# Fitting a minibinder to antibiotic biosynthesis monooxygenase

A protein surface that mixes hydrophobic side chains with polar groups poses a chemical problem: a binder must cover the greasy patches while compensating any polar atoms it pulls away from water. Here that surface spans helices, a loop and a strand of antibiotic biosynthesis monooxygenase from Pseudomonadota, and the binder is a helical protein of 72 residues.

Target sequence: MIAVIATITLREHSRDAFLQRMKQLVPLVLEEEGCIEYGPYIDIDAPAGKFDQDANSVIMIERWESEAHLQAHSVAAHMQAYRQDVACWVVSVSLRVLEQA

Starting binder: MSSKKSKKARREEKRRKLAEKAEKLAQEFKEGNDDALEEMEEALRNAEDVSMLELVINMIFKMDRIAEQRKQ

All structures and binding outcomes described here come from computation, not from measurement. Each step makes one change to the parent sequence, meaning the best design so far, and only an improvement replaces that parent.

## Binder side chains facing the target's helices

Q: Leu44, in the binder's second helix, rests against target Ser74 and Val75, while its backbone hydrogen bonds to Gln71. Is complex formation favoured or disfavoured by L44Y?

A: Disfavoured, the prediction says, so leucine stays. The variant cannot be placed reliably on the target, leaving its contacts unknown. Tyrosine's rigid ring may be too bulky for the space that leucine occupies.

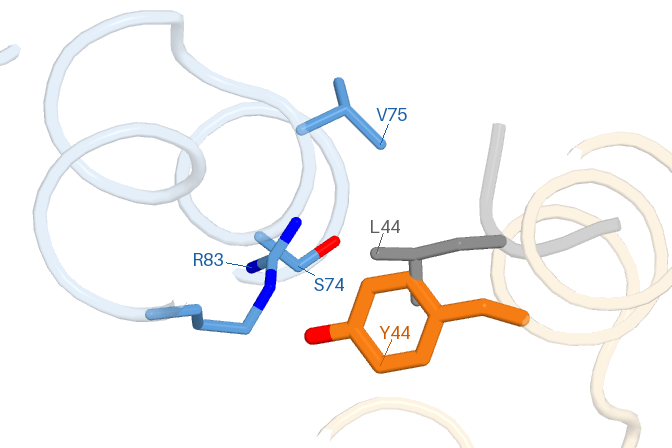
L44Y is shown with the old side chain in gray, the new one in orange, and target Ser74, Val75 and Arg83 in blue. Dashes in these pictures mark polar contacts in a single prediction; some don't hold up in repeat predictions, and the text doesn't count them.

Q: Phe61, in the binder's third helix, nestles among target Arg83, Val86, Ala87, Val90 and Val93. Would you keep the F61A variant or drop it?

A: Drop it; predicted binding suffers. No dependable bound arrangement emerges. Alanine's methyl group probably leaves empty much of this largely hydrophobic patch, where helix, loop and strand meet.

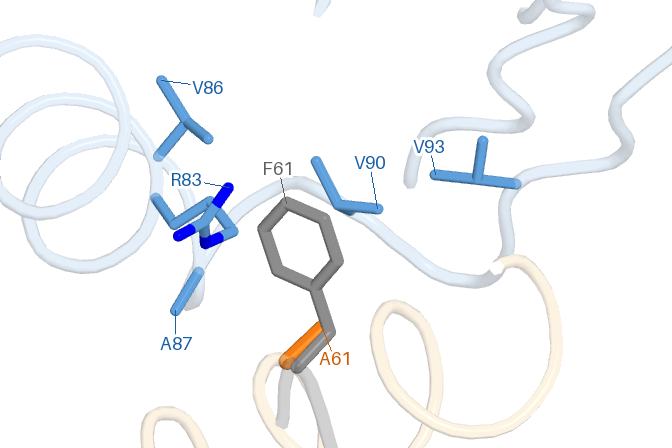
F61A is shown with target Arg83, Val86, Ala87, Val90 and Val93.

Q: L44R replaces the binder leucine lying against target Ser74 and Val75 with arginine. Judge this variant: does binding drop?

A: Yes, predicted binding drops steeply, and the change is discarded. The binder's placement is uncertain, but a likely difficulty is pressing a long, charged side chain against the nonpolar Val75.

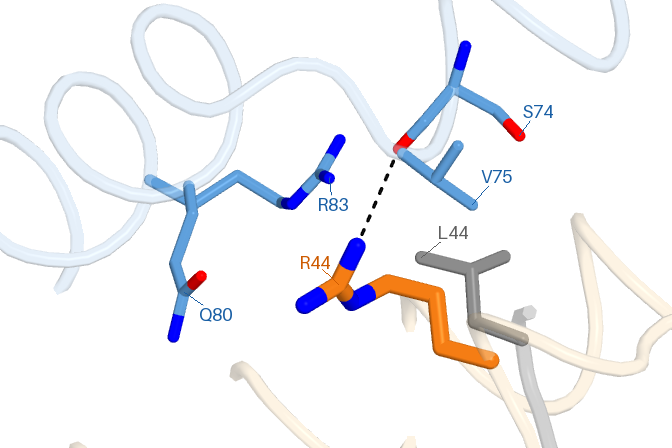
L44R appears with target Ser74, Val75, Gln80 and Arg83.

Q: F61H puts histidine where the binder's phenyl ring meets target Arg83, Val86, Ala87, Val90 and Val93. Does this favour or disfavour complex formation?

A: It is predicted to disfavour it, so phenylalanine remains. The modelled complex is too uncertain to read. Histidine is aromatic but smaller and more polar, which suggests that a ring alone does not satisfy this patch.

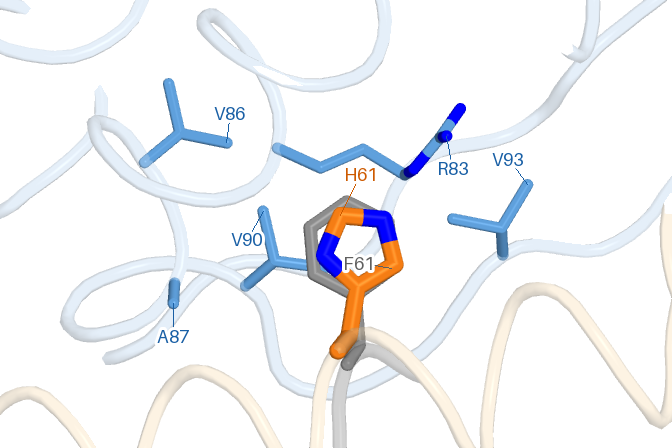
F61H appears with target Arg83, Val86, Ala87, Val90 and Val93.

Q: Arg45, in the binder's second helix, leans on target Val75. Would you keep R45A or drop it?

A: Keep it; predicted binding improves, and R45A enters the parent sequence. The Ala45 backbone hydrogen bonds to target Gln71. The third helix also exchanges partners: binder Val50 leaves target Glu67 and Leu70, binder Leu53 leaves Leu70, and both meet target Leu95. Binder Ile57 gains contact with target Val93. Removing the long arginine may let the binder settle against the strand.

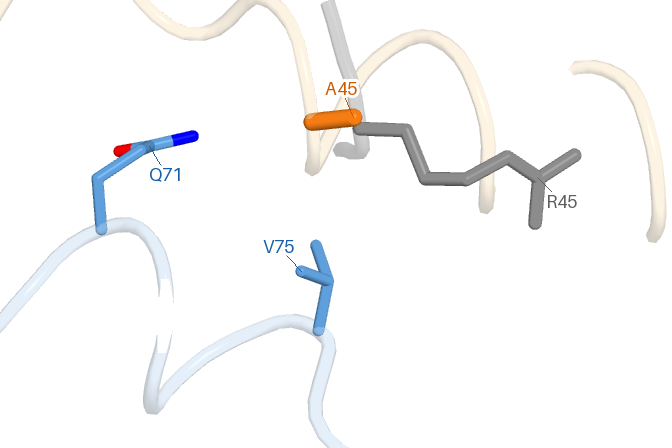
R45A is shown with target Gln71 and Val75.

## The binder's third helix

Q: Binder Glu68, near the end of the third helix, makes no lasting contact with the target. Judge the E68A variant: does binding drop?

A: No, computed binding holds about steady, and the parent sequence retains glutamate. Alanine finds no consistent partner either, so this position probably lies outside the working interface.

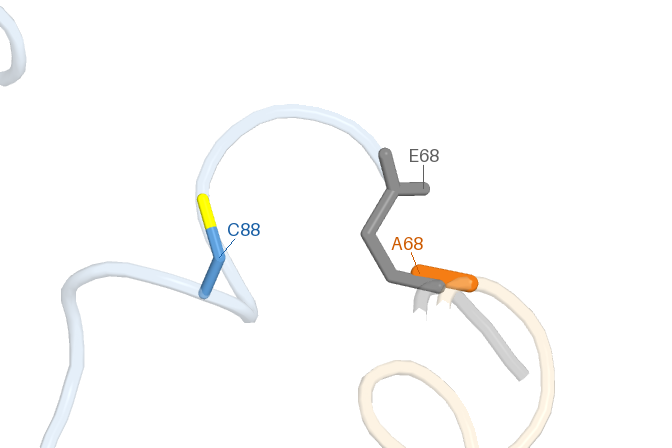
E68A is shown with target Cys88.

Q: F61I substitutes isoleucine for the binder ring that spans target Arg83, Val86, Ala87, Val90 and Val93. Is complex formation favoured or disfavoured?

A: Disfavoured in the calculation, so Phe61 stays. Isoleucine reaches only Ala87 and Val90, and a new hydrogen bond from binder Arg65 to the backbone of target Ala87 does not make up the difference. Together with alanine and histidine, this suggests that the patch needs both breadth and hydrophobicity.

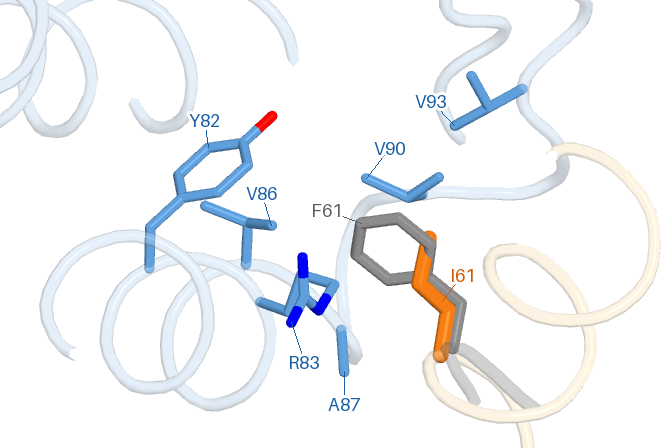
F61I appears with target Tyr82, Arg83, Val86, Ala87, Val90 and Val93.

Q: Binder Leu53 sits against Leu95 on the target's strand. Would you keep the L53I variant or drop it?

A: Drop it; binding is expected to suffer. Isoleucine only grazes target Gln71 and Leu95. It has the same atoms as leucine but branches closer to the backbone, which probably puts its bulk in a less useful place.

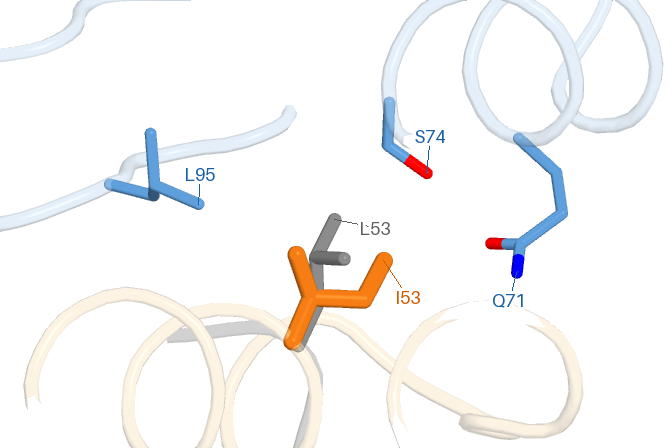
L53I is shown with target Gln71, Ser74 and Leu95.

## The binder's second helix

Q: L44V shortens the binder side chain that covers target Ser74 and Val75. Judge this variant: does binding drop?

A: Yes, modelled binding drops sharply, so leucine is retained. Valine merely brushes Val75, and the distant binder Arg65 loses its packing against target Ala87. Hydrophobic character seems insufficient here without leucine's reach.

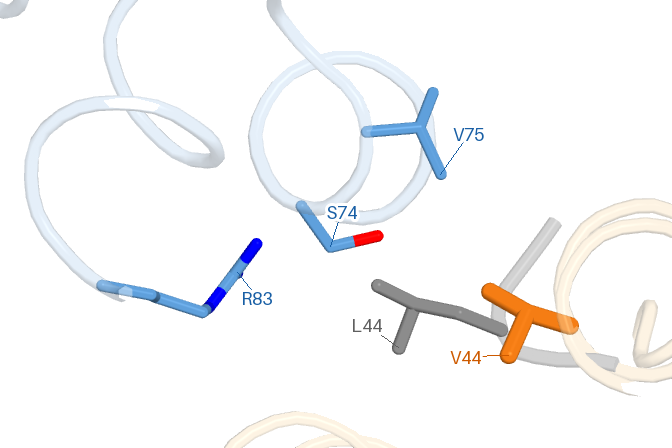
L44V appears with target Ser74, Val75 and Arg83.

Q: Binder Glu41, which lies against target Gln80 in the starting design, forms a salt bridge with target Arg83 in the parent sequence. Is complex formation favoured or disfavoured by E41Q?

A: Neither; predicted formation is essentially unaffected, and the change is not carried forward. Neutral glutamine gives up the salt bridge and only skims Gln80. The charge pair may be worth little, as is common when water competes for both partners.

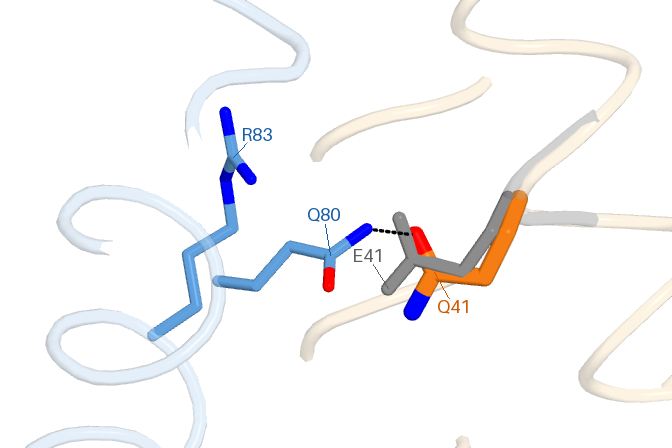
E41Q is shown with target Gln80 and Arg83.

Q: L44G removes the binder side chain that contacts target Ser74 and Val75. Would you keep this variant or drop it?

A: Drop it; predicted binding suffers badly. Glycine scarcely reaches Ser74. Binder Ala45 loses its backbone hydrogen bond to target Gln71, and binder Glu41 trades its salt bridge with target Arg83 for a hydrogen bond to Gln80. Lost packing and glycine's tendency to loosen helices may both contribute.

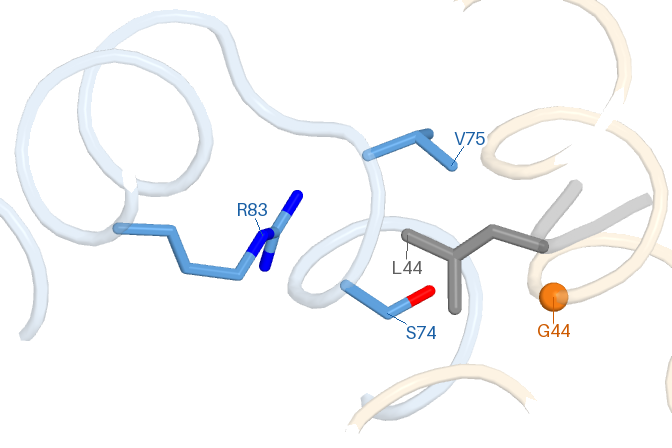
L44G appears with target Ser74, Val75 and Arg83.

Q: L44I swaps in an isomer of the binder leucine that touches target Ser74 and Val75 and bonds through its backbone to Gln71. Judge the variant: does binding drop?

A: Yes, it is predicted to drop, and Leu44 stays. Isoleucine preserves all those contacts, so they do not explain the result. Subtler differences in fit, or isoleucine's weaker preference for helices, could be responsible.

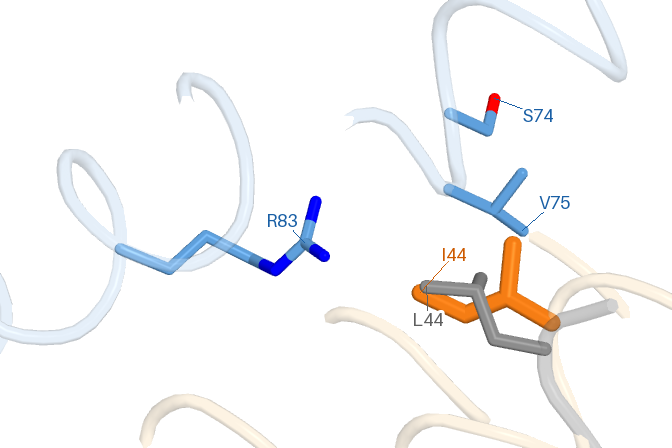
L44I is shown with target Ser74, Val75 and Arg83.

## The target's strand and the binder's loop

Q: Glu54, in the binder's third helix, lies along target Ser94 and Leu95, hydrogen bonding to the serine and to the leucine's backbone. Is complex formation favoured or disfavoured by E54I?

A: Strongly disfavoured in the prediction, so glutamate remains. There is no trustworthy bound structure to inspect. Isoleucine's side chain cannot form hydrogen bonds, so it would presumably leave the strand's polar groups without a partner.

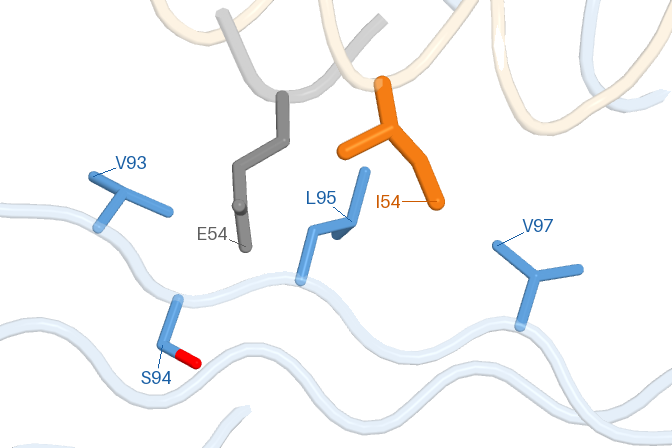
E54I appears with target Val93, Ser94, Leu95 and Val97.

Q: Ala47, in the loop between the binder's second and third helices, makes glancing contact with target Gln71. Would you keep A47F or drop it?

A: Drop it; computed binding suffers. Phenylalanine does settle against Gln71, so the contacts alone do not account for the loss. Covering a polar amide with a greasy ring may offer little, and the loop may accommodate the bulk poorly.

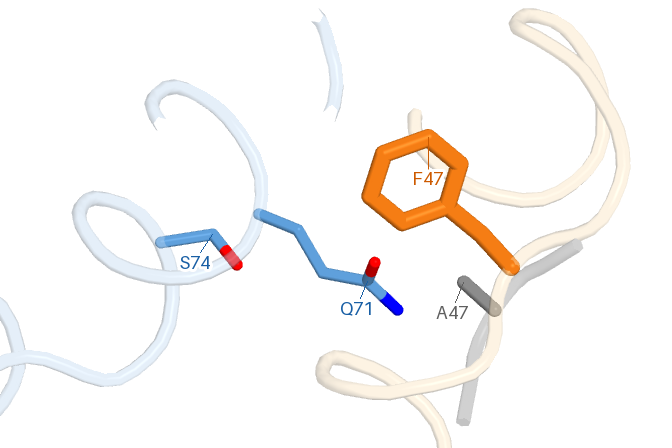
A47F is shown with target Gln71 and Ser74.

## Polar contacts across the helices and strand

Q: E41Y puts tyrosine in place of the binder glutamate that pairs with target Arg83. Judge this variant: does binding drop?

A: No, predicted binding climbs greatly, and E41Y joins R45A in the parent sequence. Tyr41 lies against target Val75 and Gln80 and hydrogen bonds to Arg83. The likely advantage is that its ring buries surface while its hydroxyl preserves a polar link to the arginine.

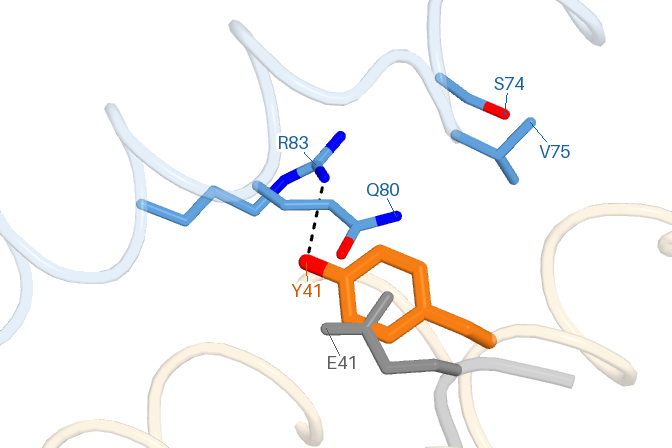
E41Y appears with target Ser74, Val75, Gln80 and Arg83.

Q: Binder Tyr41 now engages target Val75, Gln80 and Arg83. Is complex formation favoured or disfavoured by Y41W?

A: Heavily disfavoured, according to the calculation, so tyrosine stays. Tryptophan still meets Gln80 but loses the Val75 contact and the hydrogen bond to Arg83. Its larger ring system lacks a hydroxyl and probably cannot match tyrosine's combination of shape and polarity.

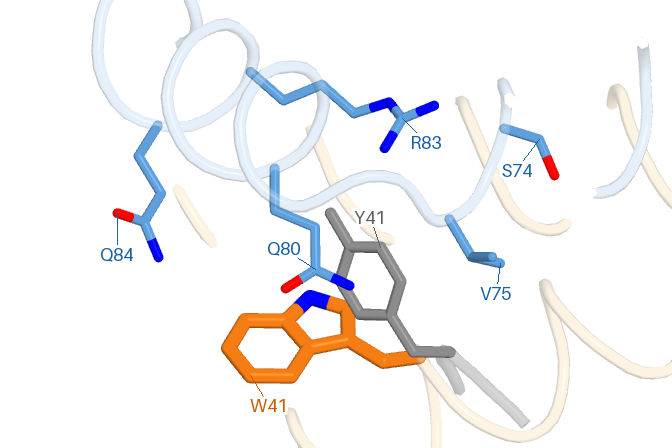
Y41W is shown with target Ser74, Val75, Gln80, Arg83 and Gln84.

Q: In the parent sequence, binder Glu54 hydrogen bonds to target Ser94 and rests against Ser94 and Leu95. Would you keep the charge reversal E54K or drop it?

A: Drop it; predicted binding suffers severely. Lysine makes only faint contact with target Val93, Ser94 and Leu95. Binder Leu53 also loses its packing with Leu95, as does binder Asn58 with Val93. Like isoleucine, lysine has no side-chain hydrogen bond acceptor, which may be what holds this helix to the strand.

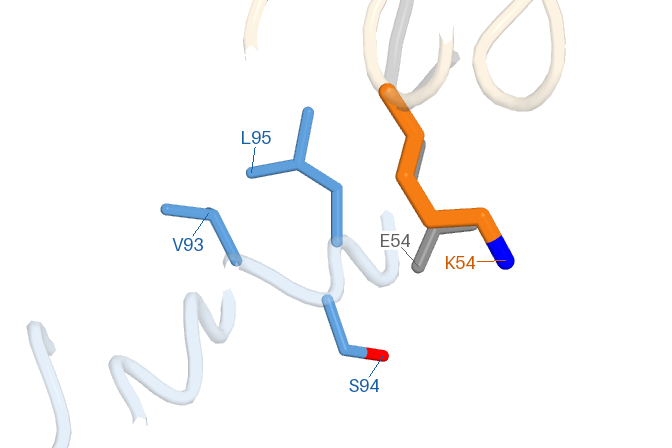
E54K appears with target Val93, Ser94 and Leu95.

Q: Binder Ala45 hydrogen bonds through its backbone to target Gln71. Judge the A45V variant: does binding drop?

A: Yes, modelled binding drops, so alanine is retained. The backbone bond survives and binder Arg65 gains contact with target Cys88, but binder Glu54 no longer rests on target Leu95. As with arginine, a side chain larger than alanine may alter how the binder sits against the strand.

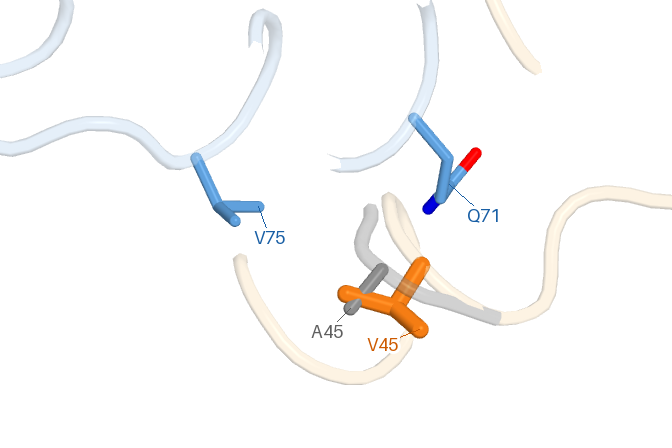
A45V is shown with target Gln71 and Val75.

## The whole interface

The best design carries R45A and E41Y. It is predicted to bind far better than the starting design, and its interface is modelled with confidence.

Final binder: MSSKKSKKARREEKRRKLAEKAEKLAQEFKEGNDDALEEMYEALANAEDVSMLELVINMIFKMDRIAEQRKQ

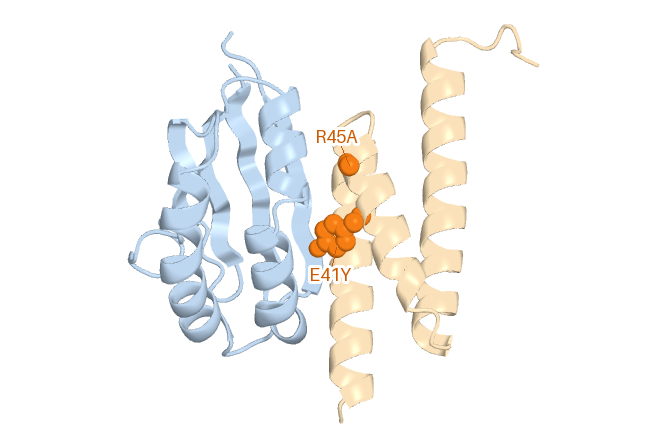
The final complex shows the target in pale blue and the binder in pale orange, with the side chains changed by E41Y and R45A as orange spheres.

Against the target's helices, the predictions favour tyrosine at binder position 41, combining ring packing with a hydrogen bond to target Arg83. At 44 they favour leucine, which outperforms every smaller, larger or differently branched replacement tried. At 45, where the contact runs through the backbone, they prefer the small alanine.

On the binder's third helix, they favour a broad hydrophobic phenylalanine at 61, leucine at 53 against target Leu95, and the hydrogen bond acceptor glutamate at 54 facing target Ser94. Binder Val50, Ile57 and Asn58 also contact the strand, while Asp64 and Arg65 reach the target's neighbouring helix and loop, though no step tests these positions.

The predictions argue against shrinking or charging binder Leu44, making Phe61 smaller or more polar, and making Glu54 hydrophobic or positive. They also discourage tryptophan at 41, extra bulk at 45 or 47, and treating isoleucine as interchangeable with leucine. They favour a binder whose nonpolar side chains match this surface in shape and whose polar groups meet target Gln71, Arg83 and the strand.